The target is a bacterial antitoxin of the MqsA family, from a type II toxin-antitoxin system.

Target sequence: MKCVICKQGQTHSGMTSVILERGKTTVVIKDVPAEVCENCGEYYLSEEVTEKVQELAEQAVRHGVEIEVLRYAA

Starting antibody Fv: VH: EVQLVQSGAEVKKPGASVKVSCKASGYYITLSIHHWVRQAPGQGLEWIGGILARSGRTIYRRKFQGRVTMTADTSTSTVYMELSSLRSEDTAVYYCARLHLFHLDYWGQGTLVTVSS VL: DVQVTQSPSSLSASVGDRVTITCRSSQSLLLDDGKNLLSWYLHKPGKAPQLLIYEASNRASGVPDRFSGSGSGTDFTLTISSLQPEDFATYYCMQGYTSEITFGQGTKVEIK

All structures and effects on binding described here come from a prediction model, and none has been measured in a lab.

The first trial puts asparagine in place of H:Tyr28 and lysine in place of L:Ser99, and ranks far lower than the start. (H: and L: mark the antibody's heavy and light chains, each numbered sequentially; target residues have no prefix.) H:Tyr28, in CDR-H1, lies against Leu20, Glu21, Arg22 and the helix residues Gln54, Ala57 and Glu58. It also hydrogen-bonds to Glu58 and, through its backbone, to Gln54, while L:Ser99 only grazes Cys6 and Lys7. The variant cannot be placed reliably on the target, and the lost tyrosine is the likelier cause.

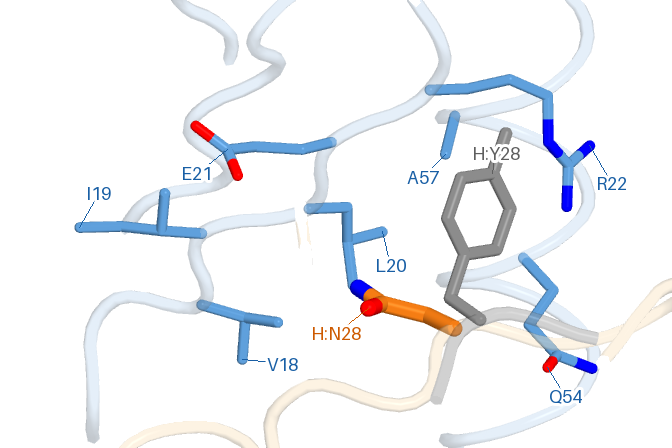
Asparagine (orange) in place of H:Tyr28 (gray), overlaid on the earlier pose, with target residues including Leu20, Arg22 and Gln54 in blue. Each close-up shows one of several predicted models, with close polar atoms joined by dashes; only those that persist from model to model count as bonds in the text.

With methionine in place of H:Tyr28 as the only edit, computed binding goes down sharply. Again no dependable complex emerges. Methionine is sizeable and hydrophobic, so greasy bulk seems insufficient here: the site probably needs the flat ring, its hydroxyl, or both.

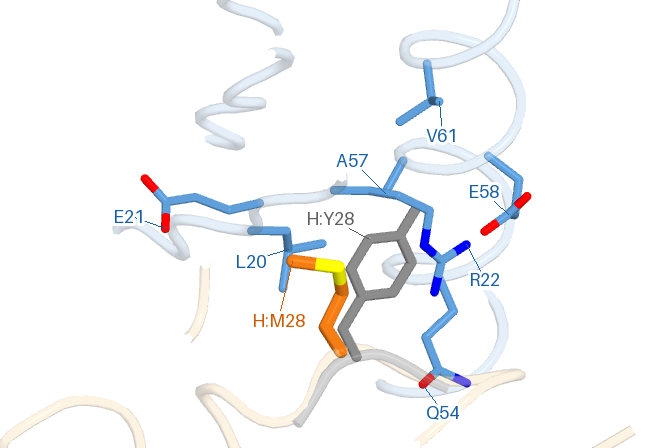
Methionine in place of H:Tyr28, overlaid on the earlier pose near Leu20, Gln54 and Glu58.

Phenylalanine in place of both H:Leu52 and H:Arg57, in CDR-H2, is strongly disfavored by the calculation. The leucine rests on Glu42, and the arginine forms a salt bridge with that glutamate while touching Ile5. The variant's position is uncertain, but aromatic rings cannot supply a countercharge, which may explain the drop.

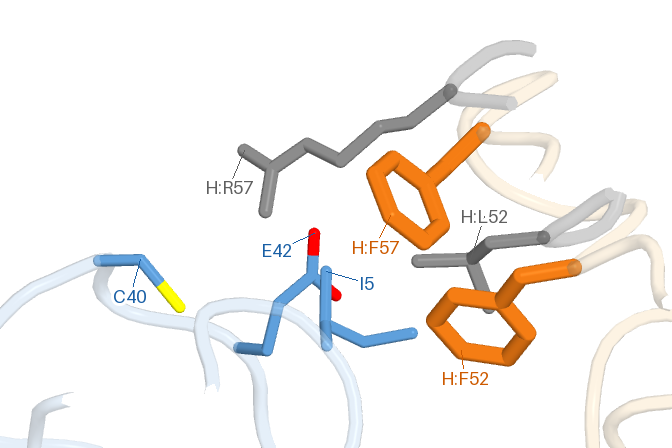
Phenylalanines in place of H:Leu52 and H:Arg57, with Ile5, Cys40 and Glu42.

The next trial combines phenylalanine in place of H:Thr30 with lysine in place of H:Arg57, and ranks far lower. No trustworthy pose shows what becomes of their contacts. A large ring might crowd Leu20, where the threonine sits, or lysine might meet Glu42 less well than arginine's broad charged tip does. Either edit could be responsible.

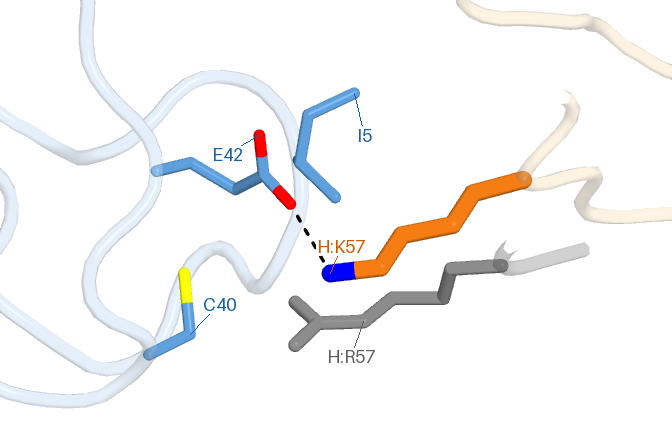
Lysine in place of H:Arg57, beside Ile5, Cys40 and Glu42.

Glutamine in place of H:Tyr28, together with glutamate in place of L:Leu37, is predicted to be very harmful. The model finds no convincing arrangement for the complex. Since L:Leu37 has no consistent target contact to lose, suspicion falls on the glutamine, which can hydrogen-bond but lacks tyrosine's flat packing surface.

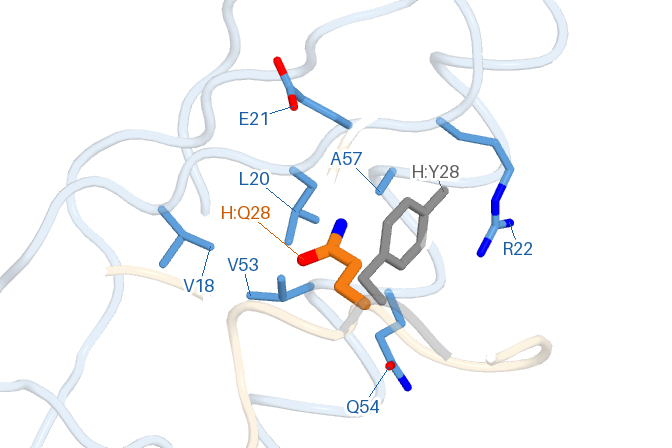
Glutamine in place of H:Tyr28, overlaid on the earlier pose among Leu20, Arg22 and Gln54.

Proline in place of H:Ile33 ranks higher, and this variant replaces the start as the working design. The isoleucine touches Val4 and Ile5, whereas proline keeps only Ile5, so contacts alone do not explain the gain. Proline restricts backbone motion and may hold CDR-H1 in a suitable shape.

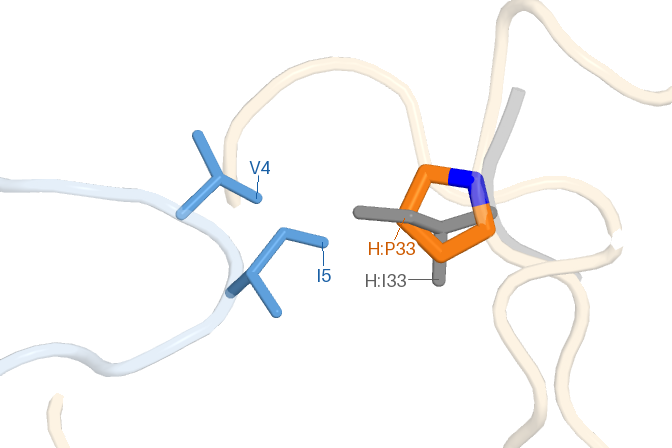
Proline in place of H:Ile33, next to Val4 and Ile5.

Computed binding goes down with glutamine in place of H:Tyr27, so the edit is dropped. The tyrosine's backbone hydrogen-bonds to Arg22, but the glutamine merely brushes Arg22 and Gln54. Both residues have the same backbone atoms, which suggests that the ring helps position the loop for that bond.

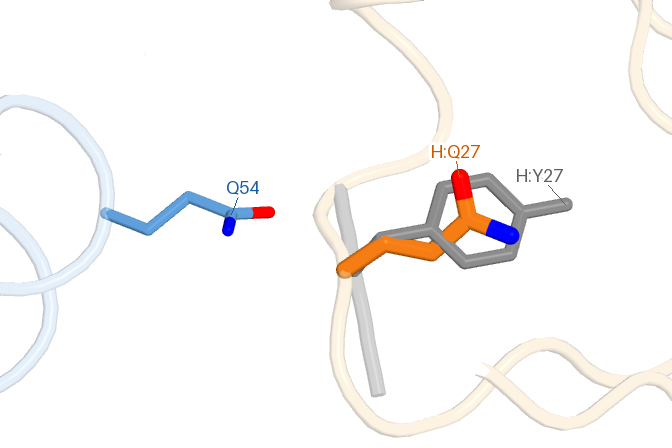
Glutamine in place of H:Tyr27, near Gln54.

Aspartate in place of both H:Gly56 and L:Ile101 is favored by the calculation, and both edits join the working design. In CDR-L3, a glancing contact with Lys7 becomes a salt bridge from L:Asp101, a natural pairing of opposite charges. H:Asp56 makes no lasting target contact, but its neighbours gain some: H:Ser55 hydrogen-bonds to Glu42, and H:Arg57 settles against Cys40 and Glu42. The benefit could come from either loop.

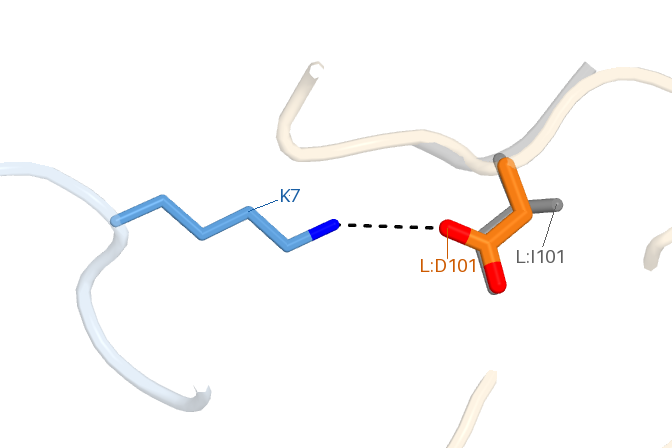
Aspartate in place of L:Ile101, with Lys7.

A variant with arginine in place of H:Tyr27 and lysine in place of L:Leu31 ranks far below the working design. Like glutamine before it, the arginine loses the backbone bond to Arg22. The lysine gives up leucine's packing against Lys2, perhaps through charge repulsion, and only skims Met1, Thr11 and Glu35. The hydrogen bonds from H:Tyr28 to Gln54 and from H:Thr30 to Ile19 also disappear, as does the packing of H:Arg57 against Glu42.

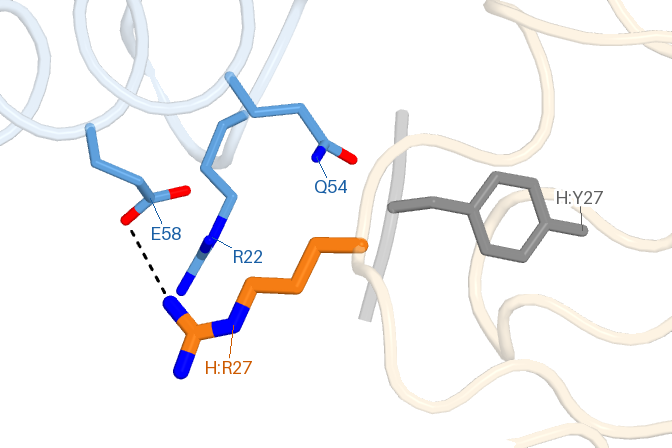
Arginine in place of H:Tyr27, with Arg22, Gln54 and Glu58.

Serine in place of H:Thr30, paired with tryptophan in place of L:Tyr97, is predicted to be helpful, and both are carried forward. Serine retains a hydroxyl and the hydrogen bond to the Ile19 backbone. The tryptophan trades a backbone bond to Lys2 for one to Lys7 and lies against both lysines, whose long carbon chains suit a broad ring. The pair wins despite the loss of contacts from H:Phe102 to Lys2 and from L:Gly96 to Lys7, along with the L:Asp101 salt bridge. Neither edit can be credited alone.

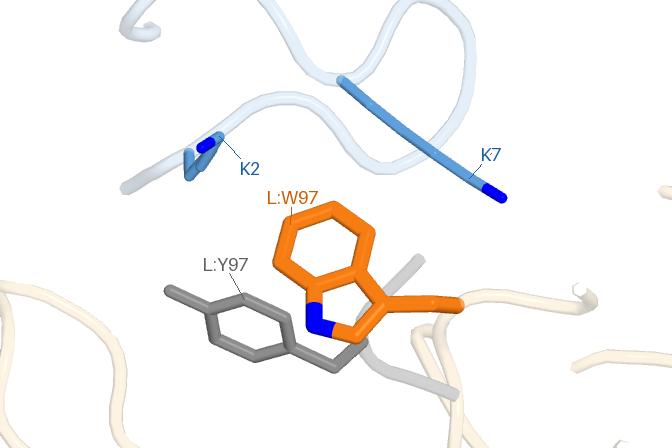
Tryptophan in place of L:Tyr97, beside Lys2 and Lys7.

The calculation strongly disfavors asparagine in place of H:Tyr28 combined with tyrosine in place of H:Arg54. That CDR-H2 arginine forms a salt bridge with Glu42, leans on Tyr43 and hydrogen-bonds to its backbone. With its charge and the H:Tyr28 ring both gone, no reliable pose remains. Earlier trials suggest that losing the ring could be enough.

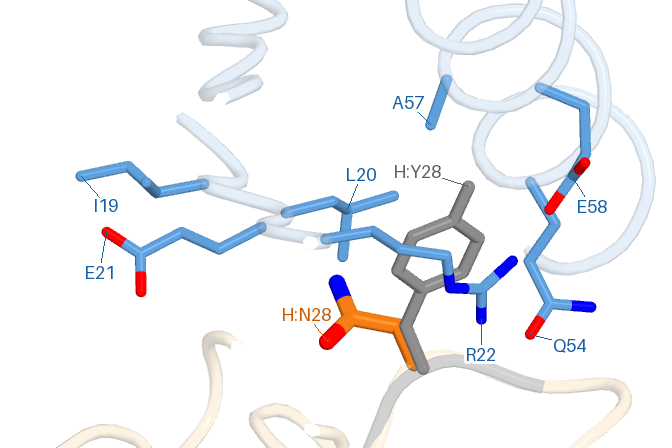
Asparagine in place of H:Tyr28, overlaid on the earlier pose near Leu20, Arg22, Gln54 and Glu58.

Glutamine in place of L:Trp97 is predicted to be harmless, ranking about the same, and the working design keeps tryptophan. Glutamine gives up the ring's packing but hydrogen-bonds to Lys2 through both backbone and side chain. Meanwhile H:Phe102 regains Lys2 and L:Gly96 regains Lys7, so the exchanges appear to balance.

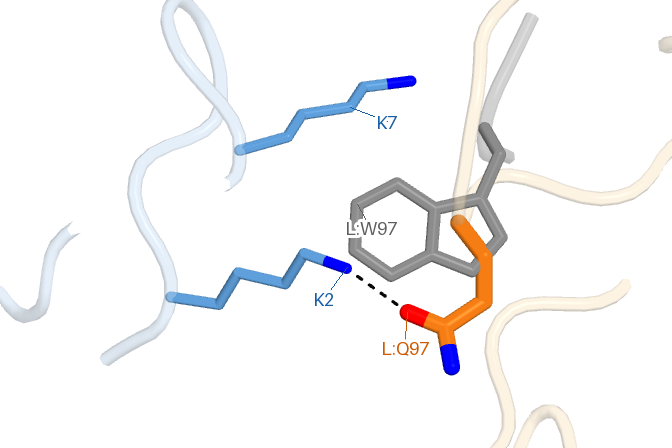
Glutamine in place of L:Trp97, with Lys2 and Lys7.

When valine in place of H:Arg54 accompanies glutamine in place of L:Trp97, computed binding goes down steeply. The glutamine again bonds to Lys2 and is neutral by itself, which points to the valine. Short and uncharged, it hardly reaches Glu42 and loses Tyr43 altogether. Added packing of H:Phe102 against Lys2 and Cys3 does not compensate.

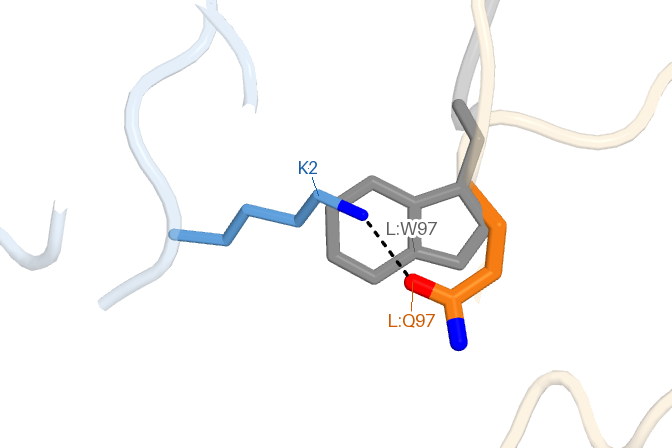
Glutamine in place of L:Trp97 near Lys2, with the earlier binder overlaid on the new pose.

Serine in place of H:Arg54, with alanine in place of L:Asp32, ranks far lower too. The serine makes only faint contact with Glu42 and Tyr43, while the alanine loses a marginal touch on Gln10. Backbone bonds from H:Tyr28 to Gln54 and from L:Trp97 to Lys7 vanish, although H:Leu99 now meets Val4 and L:Gly96 bonds to Lys7. As with valine, the missing reach and charge of arginine are the likeliest explanation.

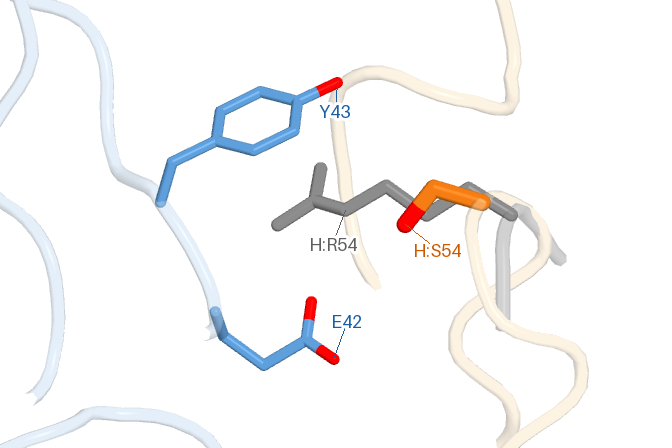
Serine in place of H:Arg54, beside Glu42 and Tyr43.

With glutamine in place of H:Leu99 and tyrosine in place of L:Trp97, computed binding goes up, and both edits are kept. The leucine, in CDR-H3, has no stable target contact, whereas glutamine's amide hydrogen-bonds to the Val4 backbone. Nearby, H:Leu101 gains packing and a backbone bond with Tyr44, and H:Phe102 returns to Lys2. The restored L:Tyr97 exchanges tryptophan's contacts for its earlier backbone bond to Lys2. The new CDR-H3 contacts plausibly drive the gain, though the edits are not tested separately.

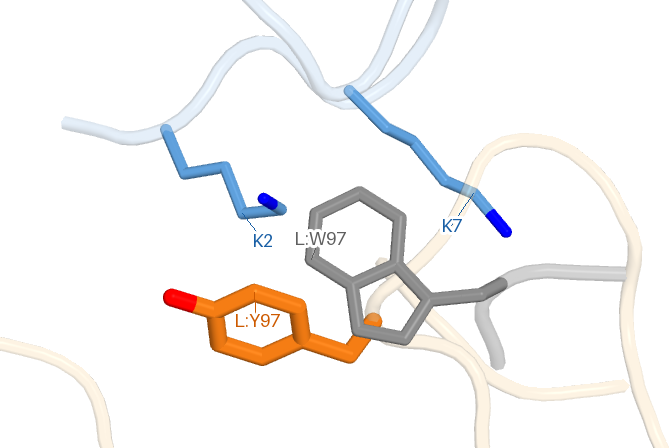
Tyrosine in place of L:Trp97, with Lys2 and Lys7.

This variant is the best of the series, ranking far higher than the start with a confidently predicted interface. It differs from the start by H:Ser30, H:Pro33, H:Asp56, H:Gln99 and L:Asp101.

Final design: VH: EVQLVQSGAEVKKPGASVKVSCKASGYYISLSPHHWVRQAPGQGLEWIGGILARSDRTIYRRKFQGRVTMTADTSTSTVYMELSSLRSEDTAVYYCARQHLFHLDYWGQGTLVTVSS VL: DVQVTQSPSSLSASVGDRVTITCRSSQSLLLDDGKNLLSWYLHKPGKAPQLLIYEASNRASGVPDRFSGSGSGTDFTLTISSLQPEDFATYYCMQGYTSEDTFGQGTKVEIK

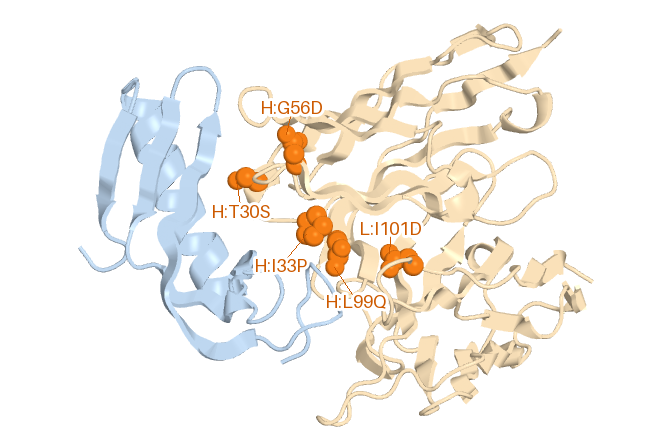
The final complex, with the target in pale blue, the binder in pale orange and side chains that differ from the start as orange spheres.

The predictions favor a binder anchored by H:Tyr28, whose ring and hydroxyl span the Leu20 to Arg22 strand and the helix bearing Gln54 and Glu58. They also favor long, positive side chains around Glu42, most clearly H:Arg54 and probably H:Arg57. In support, CDR-H1 does best with tyrosine at H:27, a small hydroxyl residue at H:30 and proline at H:33.

Along the target's N-terminal loop, the favored design places hydrophobic H:Phe102 and L:Leu31 against Lys2, an amide at H:99 by the Val4 backbone and an acid at L:101 facing Lys7, though the evidence for the amide and acid comes from paired edits. L:97 is more forgiving, accommodating tyrosine, tryptophan or glutamine. The calculations argue against replacing H:Tyr27 or H:Tyr28, against removing the arginines at Glu42 and, more tentatively, against a bulky ring at H:30 or a positive charge at L:31.